The target was the IS5 family transposase from Corallococcus.

Target sequence: MLEPPSVHPGTSGRLGCKRGGRCNALGHSRGGFSSKVHALCTTQGQPLEVTLTPGQRGDVTEAEHLIQYAHGRALIADAGYDADHLVQAGRERGMRPVIAMNPTRKHHRRRNSRALYRLRIQVECMFHRLKRFRAVATRYEKTAINYLAVLHLACMMLWLD

Starting binder: QSLAEEMEMGLKVMDRMLKKMEKEMKENGYKDEELKEDYRFFKRDRNKFERNYLKVKKEEEERKNQ

The predicted pose of the binder on its target:
């Protein structure tokens, strides 16, 4: 049984109900058993999609799948997602790339909006909220299928909160 | 953008995740009783959320028509 957070949520999270200008943040976190949890979320830290892969799976490869579930005008991510084809895929979906640039790239895109890029923290906050569920933080489930089911339940809890 | 639109997005996400859970339970041969109970629980809460969404949507449509 998925254990609820140690503190029941109150009425927090209402700030994310503002109209317009929704953005998408990408990130990943450890998933136990040498696996990685990848996620896309809203700027309010609400999960849009989550996947589970072996730890060696490239971040950009999985991100190309995840952006199919993106909404809003911006795609926000750290430099681990700095790949021309991901940027292009986001633009084709009508999103402005707000992706940190590797210092080693030869051609830099225009500087990212500081205000939008700060919202990247929301994917980190979302992972923190997910890991408040004991079964997410301490992976009891031995199979990837069962752990992914636990992750889906936790994601739904964040929407219902 | 509106509250109804945000709730609609949440319903779409939750329904997609419930469908994935159904597939995962089928692949397990419906053996995990704790998972099945959790699924039923969240389906009930998802249905309550949908009822609230429909009320919000109706209210917003009425405001647009004035």
């Amino acid at each position: 049984m998925l254990e609820p957070p140690s503190v029941h949520p109150g009425t927090s999270g209402r700030l994310g109900c503002k109209r317009g200008g929704r953005c998408n943040a990408l990130g990943h976190s450890r998933g136990g058993f040498s696996s990685k949890v990848h996620a896309l979320c809203t700027t309010q830290g609400q999960p849009l999609e989550v996947t589970l892969t072996p730890g060696q799976r490239g971040d950009v490869t999985e991100a190309e799948h995840l952006i199919q579930y993106a909404h809003g005008r911006a795609l926000i991510a750290d430099a681990g997602y700095d790949a021309d084809h991901l940027v292009q895929a986001g633009r084709e979906r009508g999103m402005r790339p707000v992706i940190a640039m590797n210092p080693t790239r030869k051609h830099h895109r225009r500087r990212n909006s500081r205000a939008l890029y700060r919202l990247r923290i929301q994917v980190e906050c979302m992972f923190h909220r997910l890991k408040r569920f004991r079964a997410v933080a301490t992976r009891y489930e031995k199979t990837a299928i069962n752990y992914l089911a636990v992750l889906h339940l936790a994601c739904m809890m964040l929407w219902l909160d | 953008q509106s509250l109804a639109e945000e709730m609609e997005m949440g319903l779409k996400v939750m329904d997609r995740m419930l469908k994935k859970m159904e597939k995962e339970m089928k692949e397990n041969g419906y053996k995990d009783e704790e998972l099945k109970e959790d699924y039923r629980f969240f389906k009930r809460d998802r249905n309550k959320f949908e009822r609230n969404y429909l009320k919000v949507k109706k209210e917003e449509e009425e405001r647009k028509n004035q």

All structures and binding effects here were predicted rather than measured, and experiments might show something different.

## Mutant 1

Tryptophan in place of the binder's Gln1, with leucine in place of Asn28, was predicted to improve binding greatly. Gln1 had no lasting partner, whereas Trp1 lay against target Arg22 and His71. Asn28 had only grazed target Ile145, while Leu28 packed against it and Asn146. Either added nonpolar surface could have helped. Both edits were carried forward, making this mutant the reference for comparison.

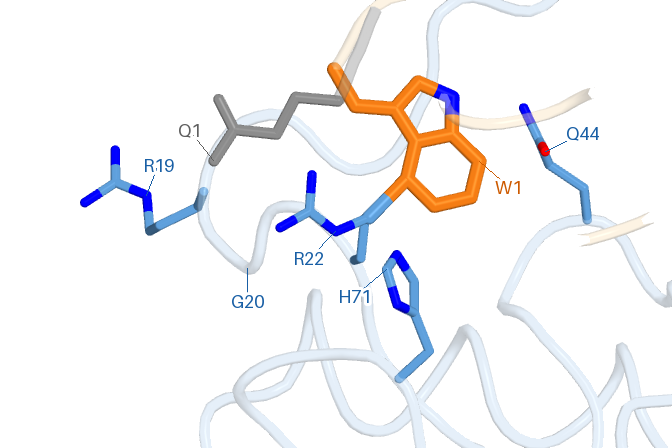
Tryptophan (orange) in place of Gln1 (gray), with target residues including Arg22 and His71 (blue). Only one of the repeated predictions is pictured each time, with dashes for its possible hydrogen bonds; the discussion ignores those that don't recur across predictions.

## Mutant 2

Isoleucine in place of Arg16 and tyrosine in place of Glu24 were computed to be unfavorable. Arg16 had formed a salt bridge with target Glu49 and a hydrogen bond to the Leu48 backbone; isoleucine kept only the packing against target Tyr69. Tyr24 preserved most of the glutamate's contacts, including the hydrogen bond to target His152, so losing the arginine seemed the likelier cost.

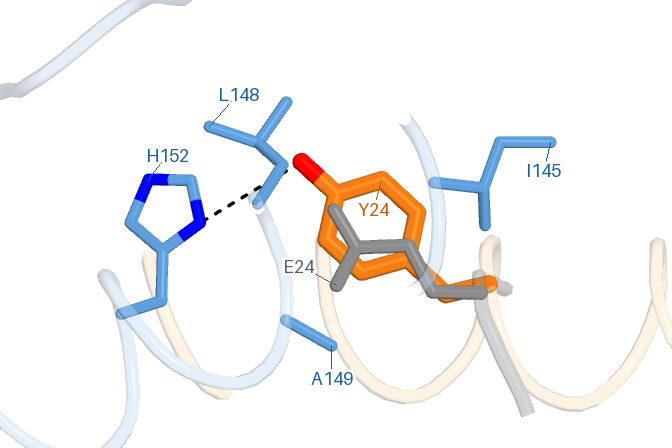
Tyrosine in place of Glu24, with target Ile145, Leu148, Ala149 and His152.

## Mutant 3

With threonine in place of Glu5 and glycine in place of Val13, binding was predicted to be severely impaired. The binder could not be placed reliably. Glu5 had made no consistent contact, but Val13 had rested on target Leu48 and Trp159. Glycine probably removed that hydrophobic packing and may have loosened the binder's first helix.

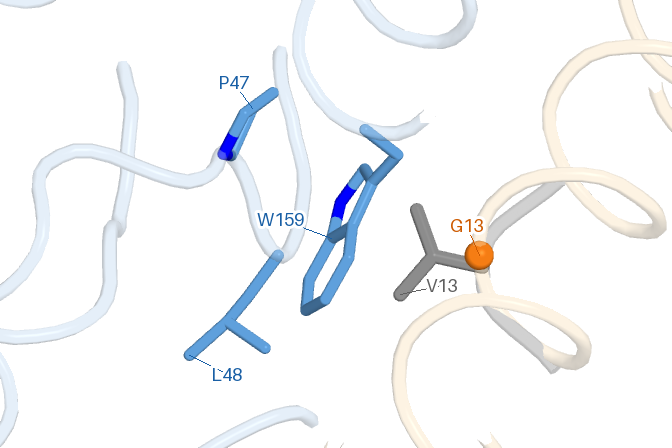
Glycine in place of Val13, laid onto the reference pose, with target Pro47, Leu48 and Trp159.

## Mutant 4

Threonine in place of Lys20, together with tyrosine in place of Phe42, was predicted to be highly damaging. No dependable complex emerged. Threonine could not reproduce the lysine's salt bridge to target Glu49. Phe42 had sat among target Leu153, Met156, Met157 and Leu160, a nonpolar patch where an added hydroxyl might be costly to bury.

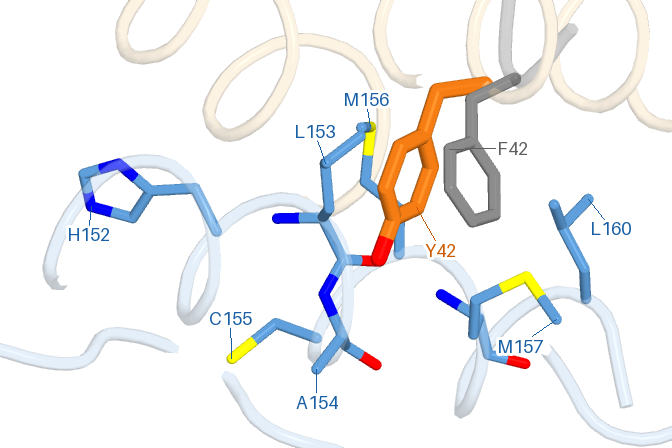
Tyrosine in place of Phe42, on the reference pose, with target Leu153, Met156, Met157 and Leu160.

## Mutant 5

The pairing of tryptophan in place of Leu35 and methionine in place of Phe41 was computed to be very unfavorable. Trp35 met target Ala149 as leucine had, and neither residue at binder position 41 engaged the target steadily. However, binder Glu24, Glu27 and Leu28 lost contact with target Leu148, Ile145 and Asn146, respectively. The bulky indole may have displaced that end of the first helix.

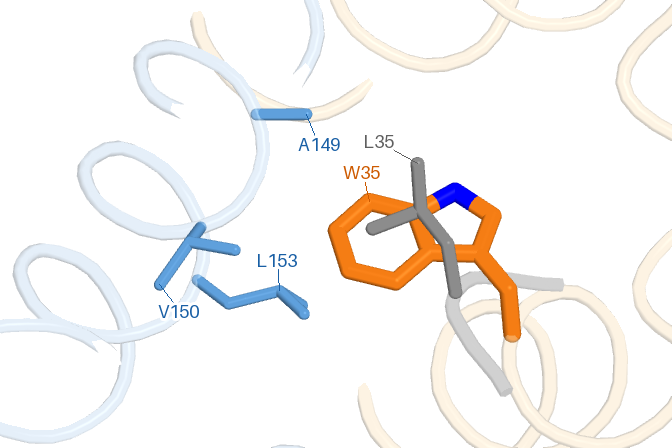
Tryptophan in place of Leu35, with target Ala149, Val150 and Leu153.

## Mutant 6

Leucine in place of Arg16 and isoleucine in place of Glu37 were predicted to impair binding sharply. The bound arrangement was uncertain. Since Glu37 had no regular target partner, suspicion fell on Leu16, whose hydrocarbon side chain could not replace the arginine's polar bonds to target Leu48 and Glu49.

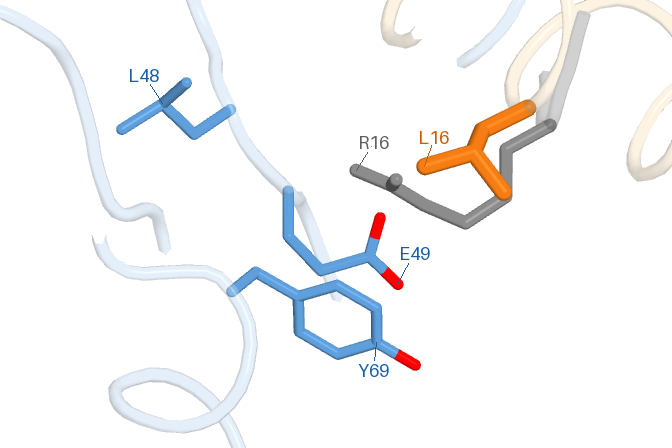
Leucine in place of Arg16, on the reference pose, with target Leu48, Glu49 and Tyr69.

## Mutant 7

Phenylalanine in place of Leu35, combined with glutamate in place of Asp38, was computed to be strongly unfavorable. Phe35 still touched target Ala149, but Glu38 only brushed target Leu153, where aspartate had packed. Binder Glu24 lost target Leu148 and its hydrogen bond to His152, although binder Met17 and Met21 gained packing. As in mutant 5, an aromatic ring at position 35 may have crowded its neighbors.

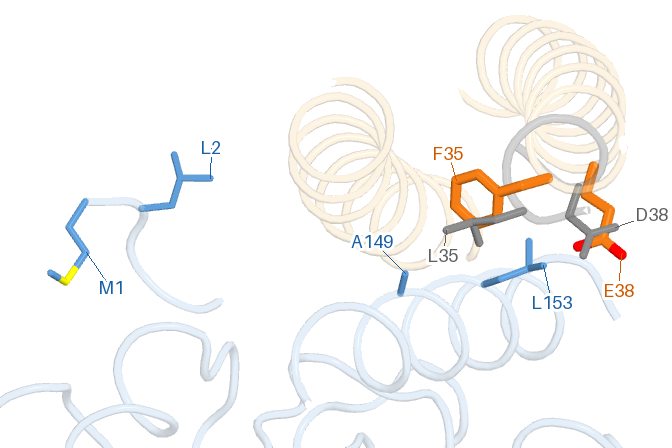
Phenylalanine in place of Leu35 and glutamate in place of Asp38, with target Met1, Leu2, Ala149 and Leu153.

## Mutant 8

Putting glycine in place of Met9 and leucine in place of Glu34 was predicted to be severely damaging. The modelled complex was unreliable. Met9 had covered target Leu48, His71 and Trp159, and Glu34 had touched target Met1. Glycine presumably left the first patch bare, though its effect could not be separated from the leucine's.

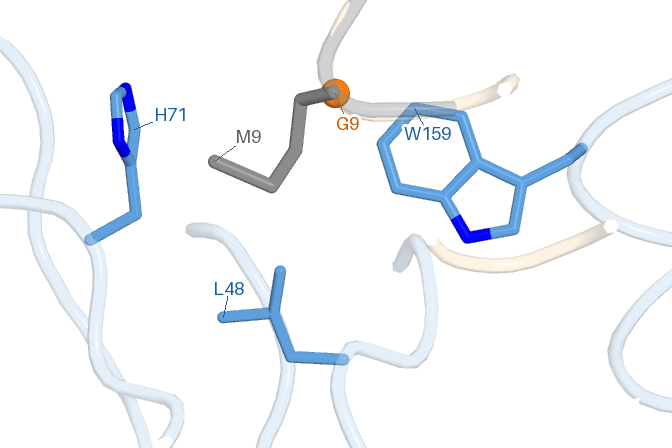
Glycine in place of Met9, on the reference pose, with target Leu48, His71 and Trp159.

## Mutant 9

Asparagine in place of both Arg16 and Met17 was predicted to impair binding greatly. The binder found no convincing position. Beside the arginine's salt bridge, Met17 had packed against target Glu49, His152 and Met156. A short, neutral amide was probably a poor substitute for either a long cation or a flexible hydrophobic chain.

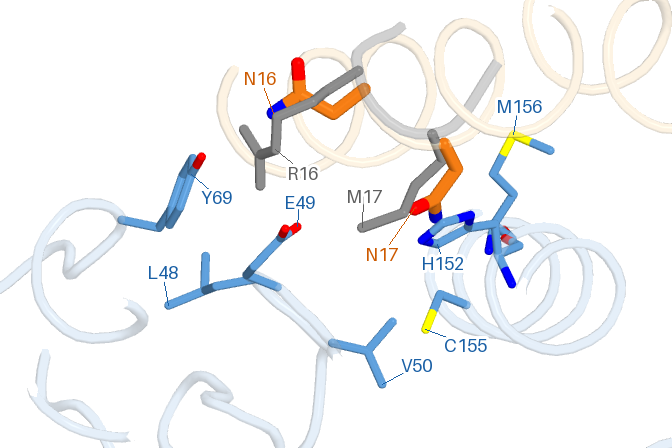
Asparagine in place of Arg16 and Met17, on the reference pose, with target Glu49, Tyr69, His152 and Met156.

## Mutant 10

Threonine in place of Arg16 and arginine in place of Glu27 were computed to be highly unfavorable. No trustworthy structure resulted. Glu27 had leaned on target Ile145, so that edit may have contributed, but threonine also lacked the reach and charge with which Arg16 had engaged target Leu48 and Glu49.

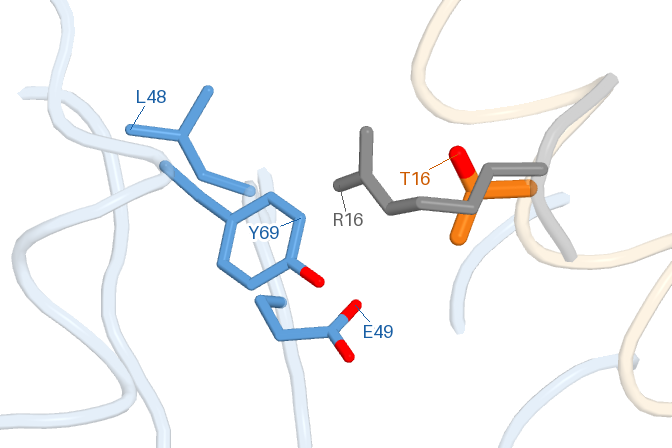
Threonine in place of Arg16, on the reference pose, with target Leu48, Glu49 and Tyr69.

## Mutant 11

With glutamine in place of Trp1 and isoleucine in place of Glu6, binding was predicted to be heavily impaired. The binder's placement was left in doubt. The edits removed the indole that had met target Arg22 and His71 and the carboxylate that had hydrogen-bonded to target Gln46. This mutant alone could not show which edit mattered.

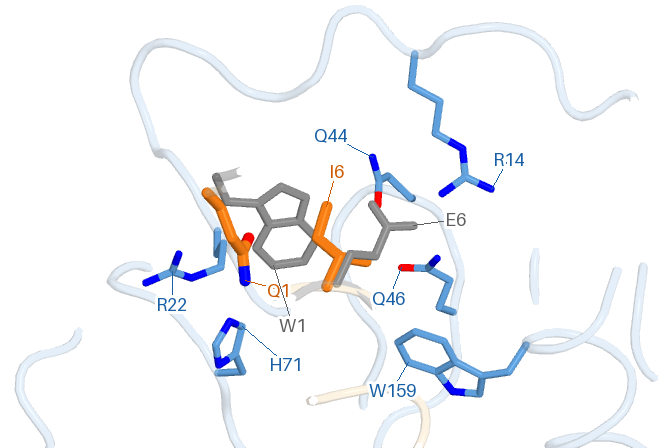
Glutamine in place of Trp1 and isoleucine in place of Glu6, on the reference pose, with target Arg22, Gln46 and His71.

## Mutant 12

Methionine in place of Glu6, alongside lysine in place of Val13, was predicted to be very damaging. No binding mode was well defined. Methionine gave up the group that had bonded to target Gln46, while lysine would have brought a charge against target Leu48 and Trp159, a plausible mismatch for that hydrophobic surface.

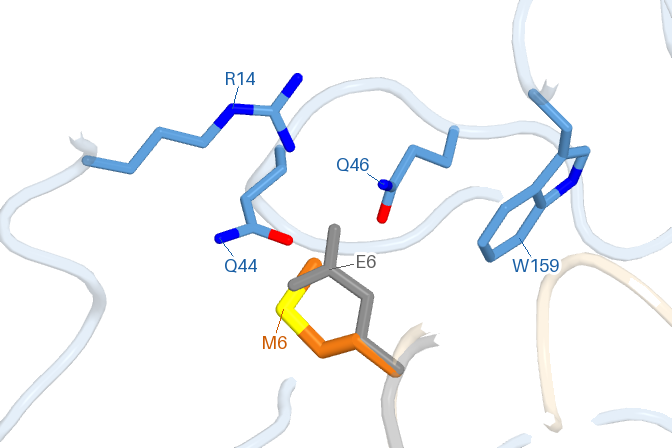
Methionine in place of Glu6, on the reference pose, with target Arg14, Gln44, Gln46 and Trp159.

## Mutant 13

Glutamine in place of Trp1 and phenylalanine in place of Leu18 were predicted to be highly advantageous. Gln1 only skimmed target Arg22, and binder Glu6 lost its hydrogen bond to target Gln46, so neither the indole nor that bond appeared essential. Phe18 packed against target Met156, as leucine had. Nearby, binder Met17 gained target Cys155, and binder Met21 traded target His152 for Ala149 and Met156. The larger ring may have seated this hydrophobic cluster better, although it was not tested alone. This mutant became the reference.

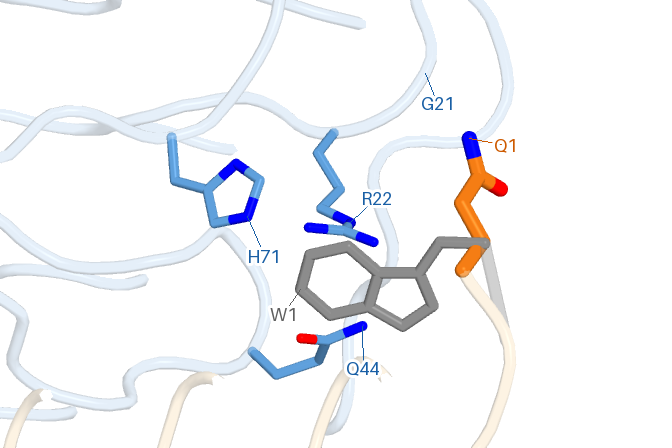
Glutamine in place of Trp1, with target Gly21, Arg22, Gln44 and His71.

## Mutant 14

Against the new reference, leucine in place of both Arg16 and Asp38 was computed to be strongly unfavorable. Leu16 kept target Tyr69 but lost the bonds to Leu48 and Glu49. Leu38 gave up the aspartate's contacts with target Met1 and Leu153, and binder Phe42 also left Leu153. A new hydrogen bond from binder Lys20 to target Tyr69 apparently did not compensate.

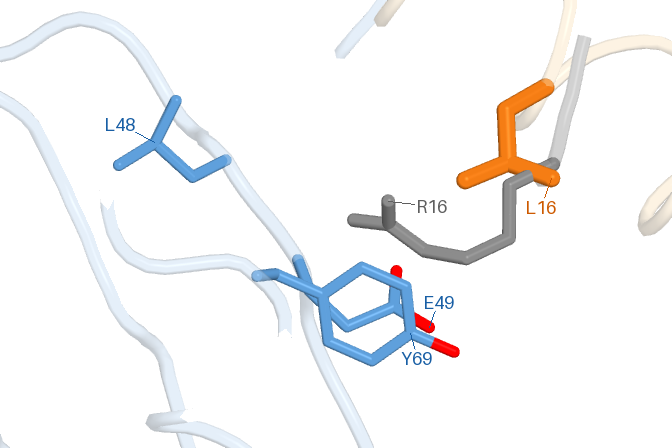
Leucine in place of Arg16, with target Leu48, Glu49 and Tyr69.

## Mutant 15

Introducing glutamine in place of Lys20 and threonine in place of Glu34 was predicted to impair binding severely. Gln20 hydrogen-bonded to target Glu49 and His152, but the salt bridge was gone. In this reference, Glu34 had paired with target Arg134 and bonded to the Met1 backbone; threonine did neither. The lost charge pairs seemed worth more than the neutral bonds gained.

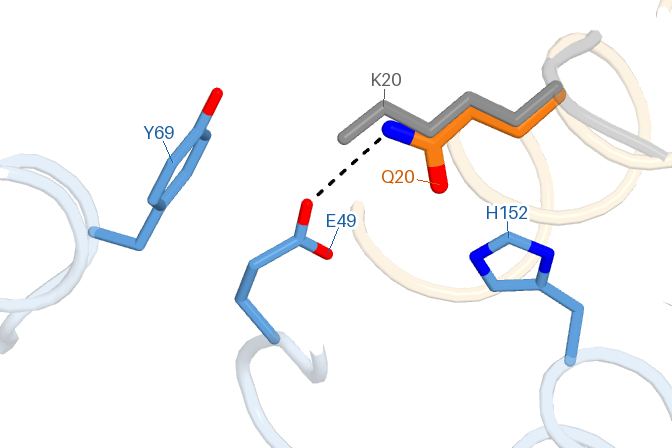
Glutamine in place of Lys20, with target Glu49, Tyr69 and His152.

## Mutant 16

Aspartate in place of both Leu28 and Phe42 was computed to be unfavorable. Asp28 exchanged packing against target Ile145 for hydrogen bonds to Thr143 and Asn146. Asp42 made no lasting contact with the target's nonpolar patch from Leu153 to Leu160. Binder Tyr39 and Phe41 picked up target Leu153 and Met156, respectively, which may have limited the harm.

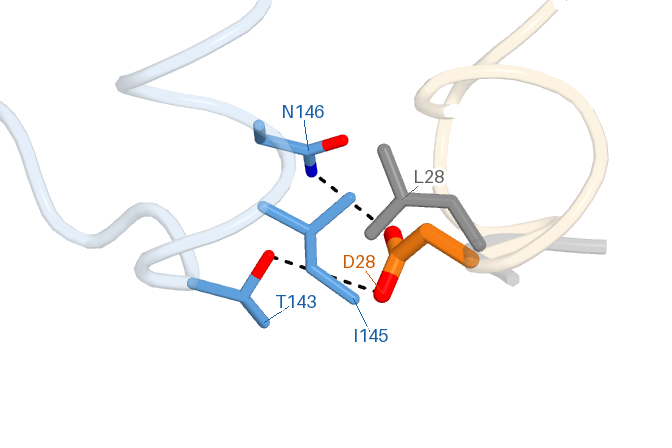
Aspartate in place of Leu28, with target Thr143, Ile145 and Asn146.

## Mutant 17

Arginine in place of Met9 and asparagine in place of Asp38 were predicted to be tolerated, leaving binding about unchanged. Arg9 kept target Leu48, lost His71 and Trp159, and hydrogen-bonded to the target's Gly21 backbone, perhaps an even trade. Asn38 retained target Leu153 but not Met1. Neither edit was carried forward.

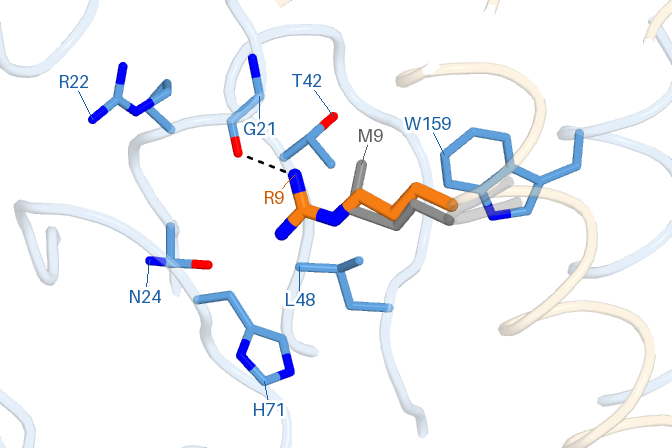
Arginine in place of Met9, with target Gly21, Leu48, His71 and Trp159.

## Mutant 18

Lysine in place of Met9, with asparagine in place of Leu28, was predicted to be highly damaging. The complex could not be modelled with confidence. Arginine had been accommodated at binder position 9, so charge alone was an unlikely cause. Lysine may have missed the arginine's bond to the target backbone, while Asn28 probably weakened packing against target Ile145.

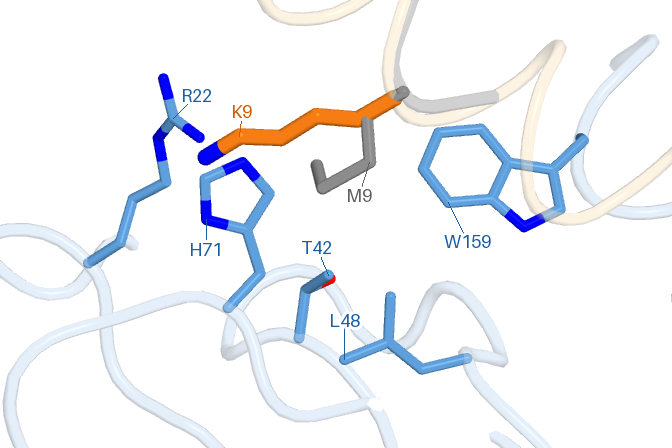
Lysine in place of Met9, on the reference pose, with target Leu48, His71 and Trp159.

## Mutant 19

Isoleucine in place of both Met17 and Glu27 was predicted to impair binding. Ile17 kept target His152 and Met156 but lost Glu49 and Cys155, suggesting that a shorter, branched chain could not match methionine's reach. Ile27 packed more fully against target Ile145 than glutamate had, but binder Met21 and Glu24 lost contacts around target Leu148 and Ala149.

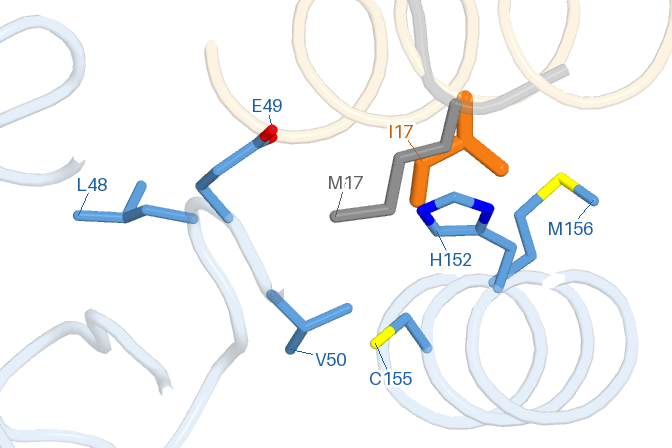
Isoleucine in place of Met17, with target Glu49, His152, Cys155 and Met156.

## What the predictions favored

Mutant 13 was the best design overall, predicted to improve binding greatly over the start. It differed only by phenylalanine in place of Leu18 and leucine in place of Asn28.

Final binder: QSLAEEMEMGLKVMDRMFKKMEKEMKELGYKDEELKEDYRFFKRDRNKFERNYLKVKKEEEERKNQ

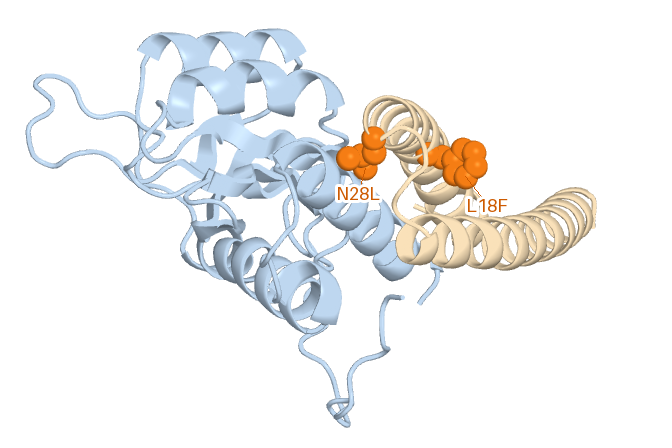
The final complex, with the target pale blue, the binder pale orange, and the changed side chains Phe18 and Leu28 as orange spheres.

Because edits came in pairs, preferences at single positions remained inferences. The predictions favored a hydrophobic binder face, with Met14, Met17, Phe18, Met21, Phe42 and Phe49 covering the target's helical surface from Ala149 to Leu160. Flanking it, they favored nonpolar Val13 against target Leu48 and Trp159, Leu28 against target Ile145, and methionine or arginine at binder position 9.

They also favored complementary polar groups: binder Arg16 and Lys20 at target Glu49, binder Glu34 at target Arg134, and binder Glu24 at target His152. Every mutant lacking Arg16 was computed to be unfavorable. The predictions argued against removing those salt bridges, and against glycine at binder positions 9 or 13, lysine at 9 or 13, shorter chains at 17, aromatic bulk at 35, and polar groups at 42.